The target was the phosphohistidine phosphatase SixA from Gammaproteobacteria.

Target sequence: MLKTLWIMRHGLAESEFDTDFNRALSAVGKSQAADVAEQLIKTEVELPDNMLVSPFRRTQETAQIVHQSLAIDKPFETEDLLVHFADPHLLGDFLLAAKFEKLIVVSHMPIVARLCQYLSPDCEIYGFQTAQVVKIEFDKNGVGKVNHSYLPRV

Starting minibinder sequence: MRIASARDLEMAGANLVEFARFVLREVARDRFDDETLDEILRYAEDAARHFPAEGRAILNFLENVLRQARRRRRRRRRQ

Here is the predicted structure of the unmutated complex.
């Protein structure tokens, strides 16, 4: 059963790109991701043991930094339900039904905010900054509560 | 995103309407910063090239709203 979900928006991406799908993570975005990962290491009693990532280049590159920083043993996997306009209810239901316990997902606005609101009834999160991580803890009935938020300091 | 069937198009359309409703609501409340407006705008522009006419019309409308929101925020910064 899912106990803890960390929802992360990718870091700041480059302004110039050939396609939005292949738009790369910027140097600032890489610094943001590394900084937020360091905050997780310093603050969290237990770290994520699984990671799911949107197929877009900027989320993949954010995930590479975070995955390595957190020393997650299992390779991260690509999940199409994490794209911008995907259904947050379907995504949330999928994550709760899967056999994850301590999961981090790397995704985009606006679905990260919509997912928070779906999983946590009293959520006041309406937007994410780039590289922001929101932590949700679940009770035995699968009801989520936003516990903490990590913002990039760089 | 890949759309393989008529049912996939219907599901994508329904998701797109709810996506648009959420974005419009947050824009009206001025809850998005510049980077968020830019990201959603860029996504909408790219996605509009690949959606059928109904979805494309929704995305084009959203693009116009997002561009207006971005212009309002840039004017406020100069003041």
């Amino acid at each position: 059963m899912l106990k803890t979900l960390w929802i992360m928006r990718h870091g700041l991406a480059e302004s110039e790109f050939d396609t939005d799908f292949n738009r790369a993570l910027s140097a600032v975005g890489k610094s943001q991701a590394a900084d937020v990962a360091e905050q997780l290491i310093k603050t969290e009693v237990e770290l994520p043991d699984n990671m799911l990532v949107s197929p877009f280049r900027r989320t993949q590159e954010t995930a590479q930094i975070v995955h390595q920083s957190l020393a997650i043993d299992k390779p991260f996997e690509t999940e199409d339900l994490l794209v911008h306009f995907a259904d947050p209810h379907l995504l949330g239901d999928f994550l709760l039904a899967a056999k994850f316990e301590k999961l981090i997902v790397v995704s985009h606005m606006p679905i990260v905010a919509r997912l928070c609101q779906y999983l946590s009834p009293d959520c006041e999160i309406y937007g994410f900054q780039t590289a922001q991580v929101v932590k949700i803890e679940f009770d035995k009935n699968g009801v989520g509560k936003v516990n903490h938020s990590y913002l990039p300091r760089v | 995103m890949r759309i393989a069937s008529a049912r996939d198009l219907e599901m994508a359309g329904a998701n797109l309407v709810e996506f648009a409703r959420f974005v419009l609501r947050e824009v009206a409340r001025d809850r998005f910063d510049d980077e968020t407006l830019d990201e959603i705008l860029r996504y909408a522009e790219d996605a509009a090239r690949h959606f059928p006419a109904e979805g494309r019309a929704i995305l084009n409308f959203l693009e116009n709203v997002l561009r207006q929101a971005r212009r309002r925020r840039r004017r406020r910064r100069r003041q």

All structures and changes in binding described here came from computer prediction, and none was measured experimentally.

## Mutant 1: F22S

Binder F22, in helix 2, lay against target P110 and R114. Swapping it for serine was predicted to weaken binding, and the starting design remained the running best. The mutant could not be placed on the target with confidence. Serine is small and polar, so it probably could not cover the surface that the phenyl ring had.

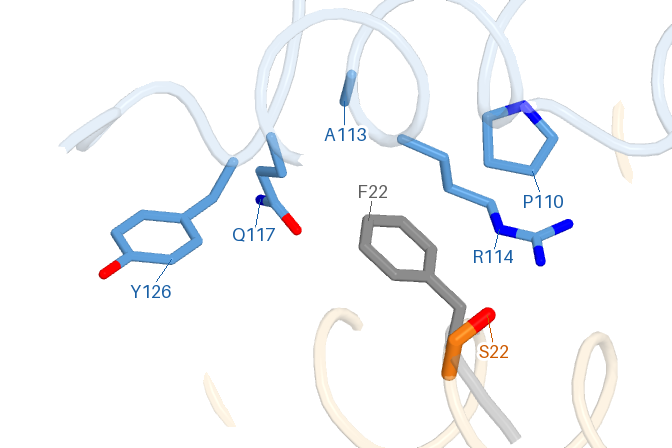
F22S overlaid on the earlier pose near target P110, A113 and R114, with the old side chain gray, the new one orange and target residues blue. Each close-up shows one of several predicted models, with close polar atoms joined by dashes; a bond that most other predictions lack is treated as absent in the text.

## Mutant 2: I40Q

I40, in the binder's helix 3, touched target P110. The calculation disfavored glutamine here, and the swap was dropped. No reliable pose emerged. A likely cost was placing an amide, which needs hydrogen-bond partners, against a nonpolar proline ring.

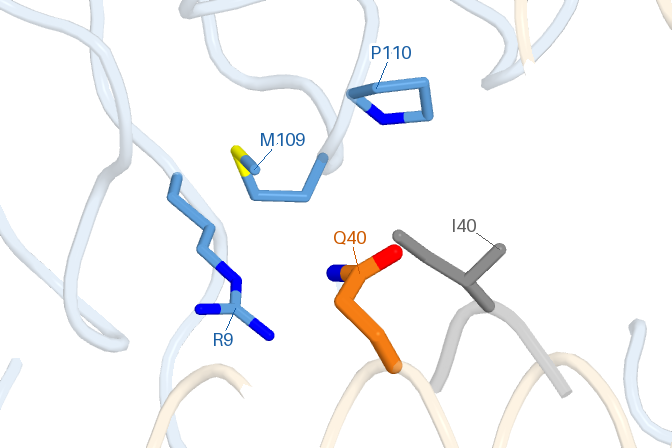
I40Q with target R9, M109 and P110.

## Mutant 3: E39D

Binder E39, in helix 3, formed salt bridges with target R9 and R58 and hydrogen bonds with H10, H84 and H108. Shortening it to aspartate was predicted to strengthen binding, and this mutant became the running best.

D39 kept both salt bridges and the bond to H10, and added a salt bridge to target R23. It gave up the bonds to H84 and H108 and sat near the like-charged target D20. Binder I40 also picked up target M109. The shorter acid may have fitted the arginine cluster well enough to outweigh those costs.

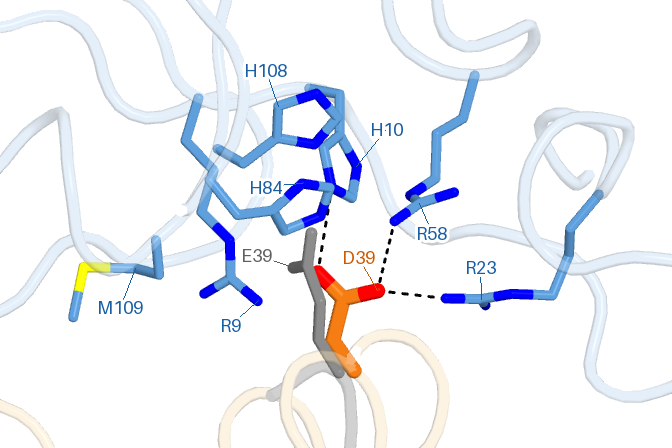
E39D among target R9, H10, R23, R58, H84 and H108.

## Mutant 4: I3L/D39L

Binder I3, in the N-terminal loop, had no consistent contact with the target, while D39 paired with target R9, R23 and R58. The double swap was strongly disfavored by the calculation and was discarded. The modelled pose was unreliable. Removing the charge that faced the arginines was the likelier cause, although neither swap was tested alone.

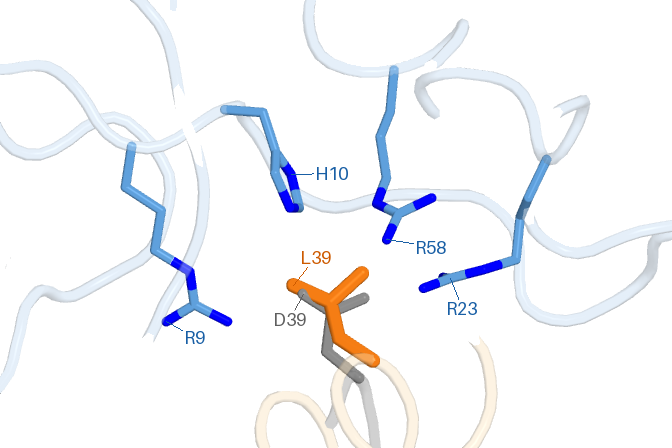
D39L overlaid on the earlier pose, with target R9, H10, R23 and R58.

## Mutant 5: E35Q

In the running best, helix 3 residue E35 rested on target L12 and T130. The change to glutamine was predicted to weaken binding, so E35 stayed.

Q35 touched L12 but no longer T130. Elsewhere, binder D38 gained a salt bridge to target R23, and binder R42 was no longer close to that arginine. These apparently helpful shifts left the result poorly explained, though losing negative charge near a basic site may have mattered.

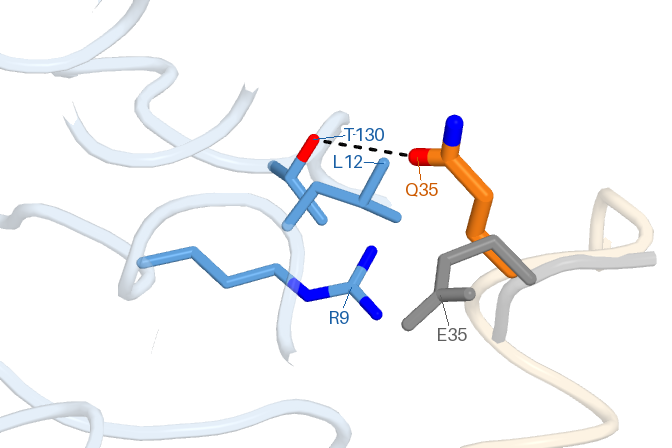
E35Q beside target R9, L12 and T130.

## Mutant 6: V23Y/E35Y

Binder V23, in helix 2, only grazed target P110, and E35 contacted target L12 and T130. With tyrosine at both positions, predicted binding weakened sharply, and the pair was rejected. The model found no convincing placement for the binder. The bulky rings may have crowded the interface, but their effects could not be separated.

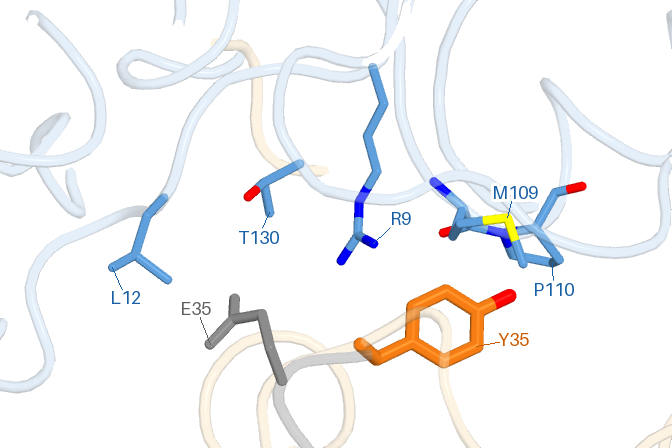
E35Y superimposed on the earlier pose, near target R9, L12 and T130.

## Mutant 7: Y43F

Y43, in the binder's helix 3, sat against target F56, H84 and F85. The calculation favored phenylalanine, and the swap was carried into a new running best.

F43 touched the same residues, so the contacts alone did not account for the gain. The tyrosine hydroxyl had shown no hydrogen bond to the target, and removing it may have avoided burying an unpaired polar group in this aromatic patch.

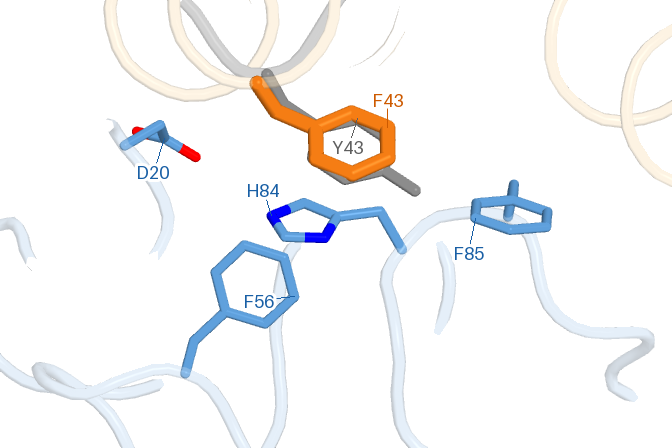
Y43F with target F56, H84 and F85.

## Mutant 8: D39Y/D46E

Binder D39 held the salt bridges to target R9, R23 and R58, and D46, further along helix 3, touched target D20. Together the swaps were predicted to weaken binding greatly, and neither was kept.

The binder shifted on the target. Y39 hydrogen-bonded to target D20 and H84 and touched F85, while E46 had no lasting contact. Binder D33 now paired with target R9, but binder F19 lost H84 and P110, and N15 lost D87. The new contacts apparently did not make up for losing the acid at position 39.

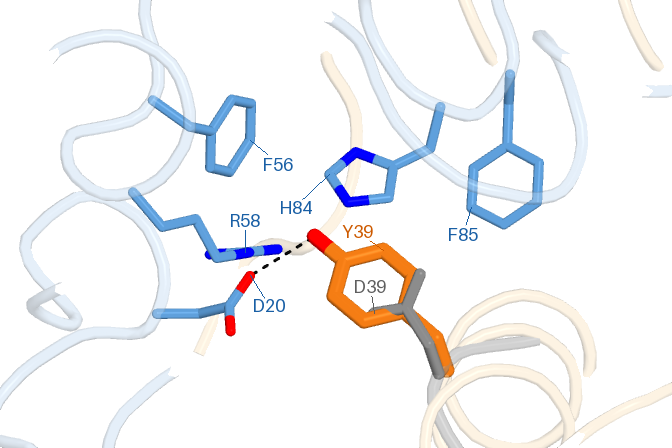
D39Y near target D20, R58, H84 and F85, with the old binder overlaid on the new pose.

## Mutant 9: E26V/F51P

Binder E26, in helix 2, brushed target Y126, and F51, in a loop after helix 3, leaned on target F85. This pair was heavily disfavored by the calculation and was set aside. No dependable pose was obtained. Proline removed an aromatic contact and restricts the backbone, while valine is a poor helix former, so either could have contributed.

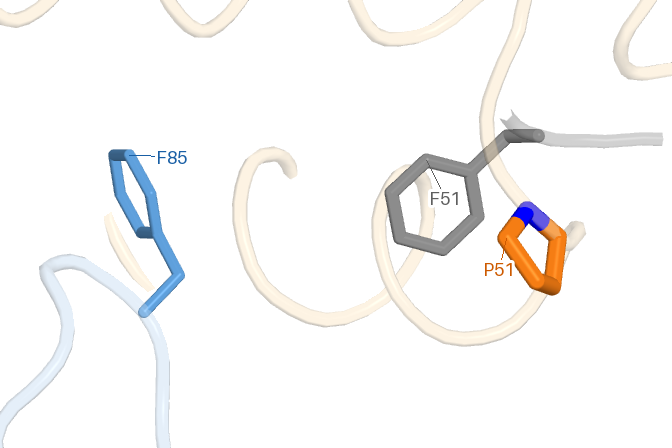
F51P next to target F85.

## Mutant 10: F19Y

F19, in the binder's helix 2, contacted target H84, F85 and P110. Adding a hydroxyl was predicted to weaken binding by a large margin, and the running best was unchanged.

Y19 kept F85 and P110, reached target P88, I111 and R114, and hydrogen-bonded to the backbone of A86. However, it left H84, and binder F51 lost target F85. Accommodating the longer, polar-tipped ring may have disturbed the neighboring packing, despite the wider set of contacts.

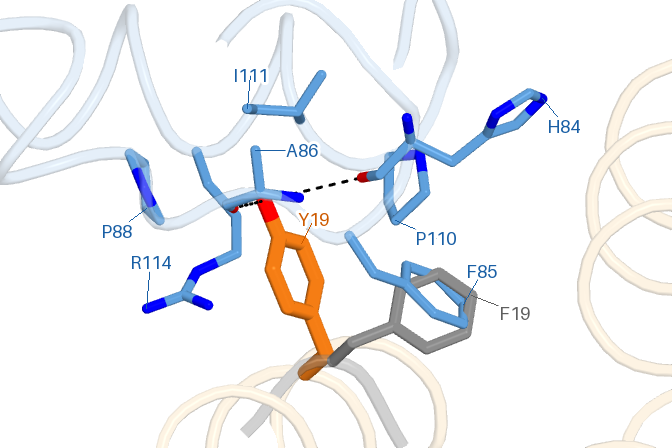
F19Y among target H84, F85, A86, P88 and P110.

## Mutant 11: D39Y

This mutant changed only binder D39, the partner of target R9, H10, R23 and R58. The calculation strongly disfavored it, and aspartate was retained. The binder had no trustworthy pose. Tyrosine at 39 was thus enough for a large predicted loss without D46E, probably because a bulky neutral ring cannot replace a carboxylate among arginines.

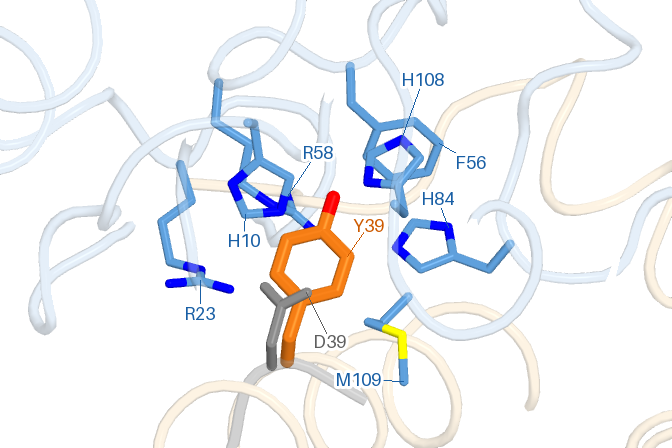
D39Y overlaid on the earlier pose, with target H10, R23, R58 and H84.

## Mutant 12: E26N/R42L

Binder E26 made only glancing contact with target Y126. R42, in helix 3, lay on target F17, with its positive charge close to target R23. The pair was predicted to strengthen binding, and both swaps entered the running best.

N26 still just grazed Y126. L42 kept F17 and now packed against R23, while binder I40 lost its contact with target P110. Exchanging charge repulsion for nonpolar packing was a plausible explanation, but R42L was not tested apart from E26N.

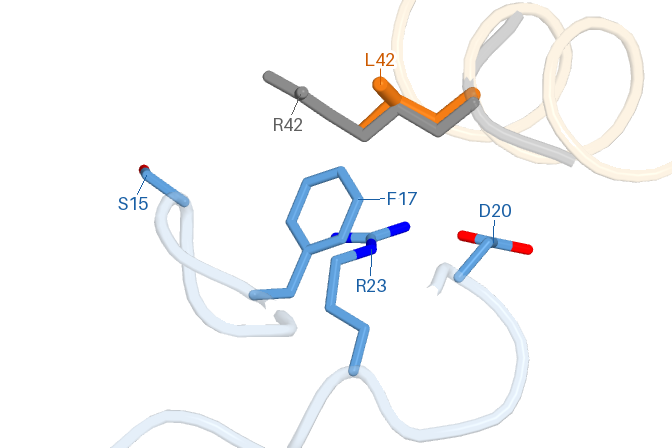
R42L with target S15, F17, D20 and R23.

## Mutant 13: R31W

Binder R31, in the loop between helices 2 and 3, rested against target Y126. Tryptophan brought a large predicted weakening of binding and was not adopted. The complex could not be modelled confidently. Arginine can lie along an aromatic ring while keeping its charge exposed to water, an arrangement the broad, rigid indole may have been unable to match.

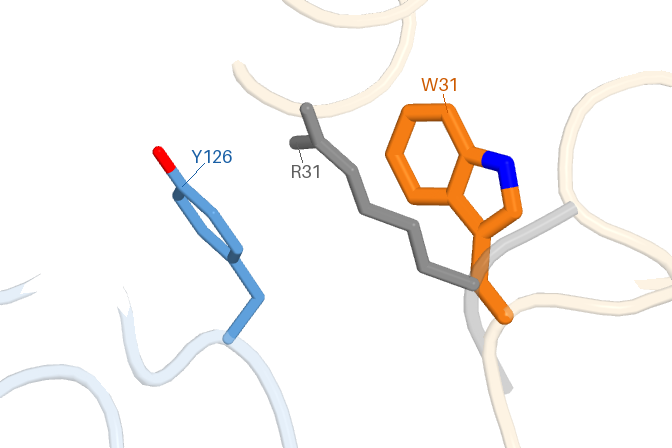
R31W beside target Y126.

## Mutant 14: R2F/R31Y

R2, near the binder's N terminus, had no regular target partner, and R31 touched target Y126. The two swaps were strongly disfavored by the calculation, so both arginines stayed.

F2 reached target H84 and F85, and Y31 still touched Y126, but the pose moved. Binder E18, F22 and R25 gained target H89, Q117 and Y126, respectively, whereas binder M1 lost F85 and N15 lost F85 and D87. F2 may have competed for the aromatic patch, though Y31 could also have been responsible.

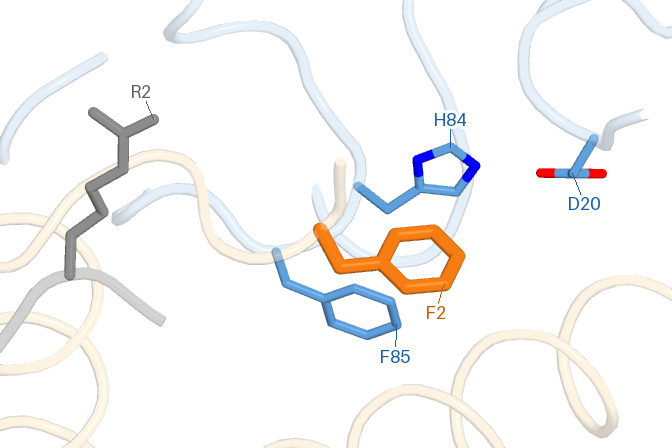
R2F near target D20, H84 and F85, with the old binder superimposed on the new pose.

## Mutant 15: F22L/D46E

By this point binder F22 covered target P110, A113 and R114, and D46 touched target D20. Binding was predicted to weaken substantially with these swaps, and they were dropped. The pose was too uncertain to interpret. Leucine offers less flat surface than phenylalanine, and a longer acid might clash electrostatically with D20, but neither effect was isolated.

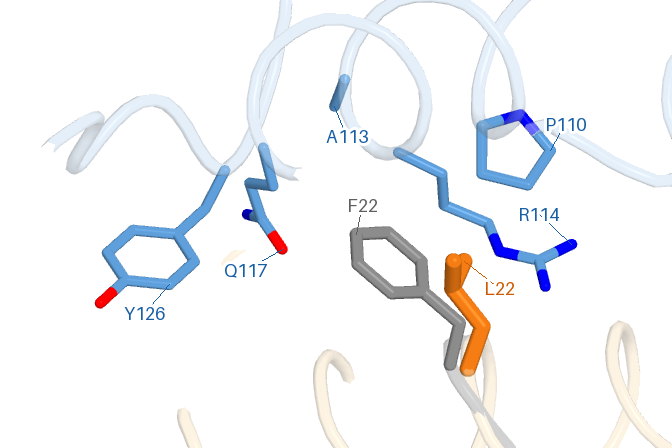
F22L overlaid on the earlier pose, near target P110, A113 and R114.

## Mutant 16: F22M

Binder F22, lying across target P110, A113 and R114, was here changed alone. Methionine was strongly disfavored by the calculation, leaving F22 in place. Again there was no reliable pose. Taken with the serine and leucine mutants, this suggested that the site needed the shape of an aromatic ring as well as hydrophobicity.

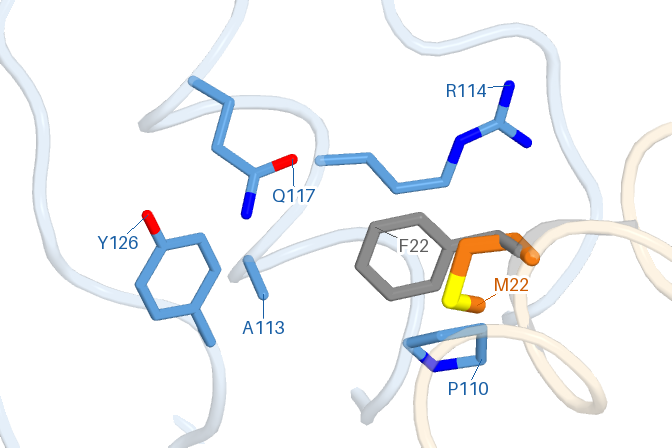
F22M with target P110, A113, R114, Q117 and Y126.

## Mutant 17: F19M/D38K

Binder F19 touched target H84, F85 and P110, while D38, in helix 3, had no persistent target contact. The calculation favored the pair, which became the running best.

M19 kept F85 and P110 but not H84, and K38 lightly touched target S15. Binder I40 regained target P110, while M1 lost F85 and E35 lost T130. Flexible methionine may have settled into a space that suited tyrosine poorly, but the gain could not be assigned to either swap.

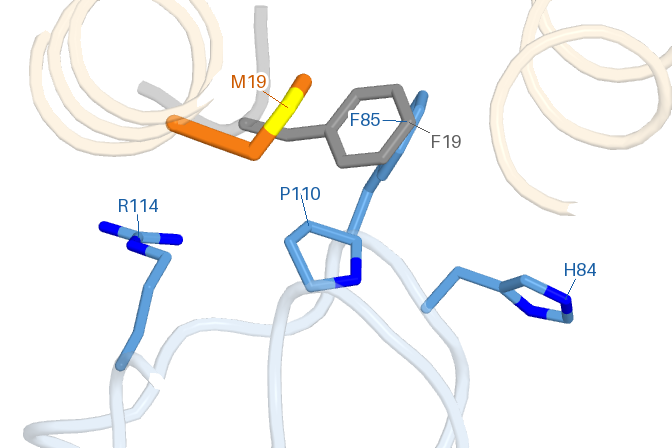
F19M with target H84, F85, P110 and R114.

## Mutant 18: R2F/E35Y

Binder R2 still lacked a stable contact, and E35 touched target L12. The combination was predicted to weaken binding and was not carried forward.

F2 met target F21. Y35 spread over target R9, H10, L12 and T130 and hydrogen-bonded to the backbone of A13, while binder T36 gained packing against R9. These additions did not explain the decline. As with E35Q, the lost negative charge may have counted, although R2F was a second possible cause.

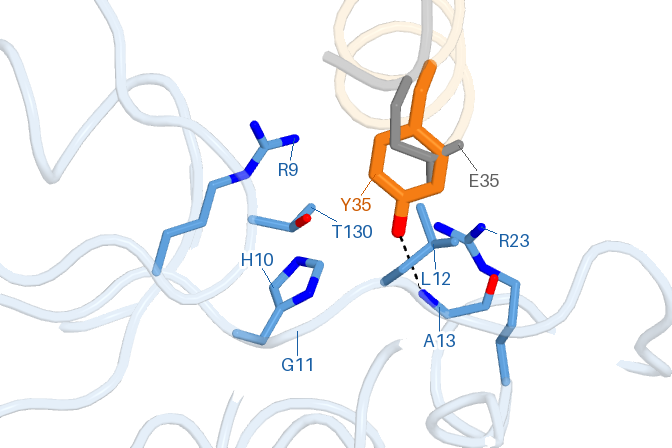
E35Y among target R9, H10, L12, A13 and T130.

## The final design

The best design overall was mutant 17, carrying F19M/E26N/D38K/E39D/R42L/Y43F. It had a confidently modelled interface and was predicted to bind far more strongly than the starting design.

Final sequence: MRIASARDLEMAGANLVEMARFVLRNVARDRFDDETLKDILLFAEDAARHFPAEGRAILNFLENVLRQARRRRRRRRRQ

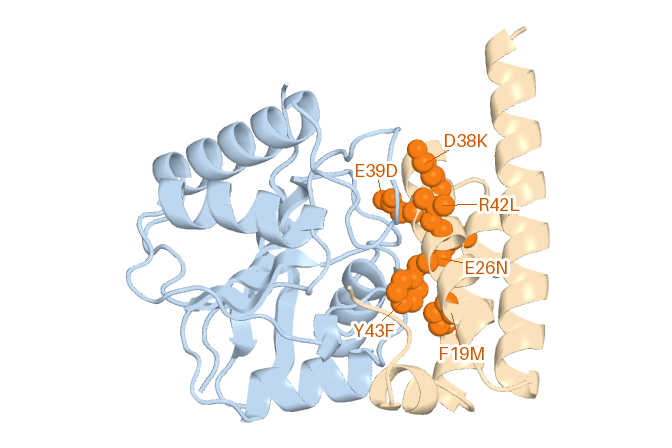
The whole final complex, with the target pale blue, the binder pale orange and the side chains that differ from the start as orange spheres.

## What the target wanted

The predictions favored a short acid at binder position 39, which in the final design paired with target R9 and R23, with binder T36 also hydrogen-bonding to R9. Aspartate was preferred to glutamate, and every mutant with a neutral residue there was strongly disfavored. Nearby, the calculation preferred keeping E35 beside target L12. Leucine at 42, against target F17 and R23, was favored over arginine, though only tested alongside E26N.

The other main contacts were largely nonpolar. The predictions favored phenylalanine at binder 22 over target P110, A113 and R114, phenylalanine at 43 against target F56, H84 and F85, and isoleucine at 40 on target M109 and P110. Binder 19, against target F85 and P110, accepted phenylalanine or, together with D38K, methionine. At the edge, arginine was preferred at binder 31 against target Y126.

The predictions argued against tyrosine at binder 19 or 43, glutamine at 40, nonaromatic residues at 22, and new aromatic bulk at 31 or 39. Extra contacts alone were a poor guide, since several mutants gained them and were still predicted to bind more weakly.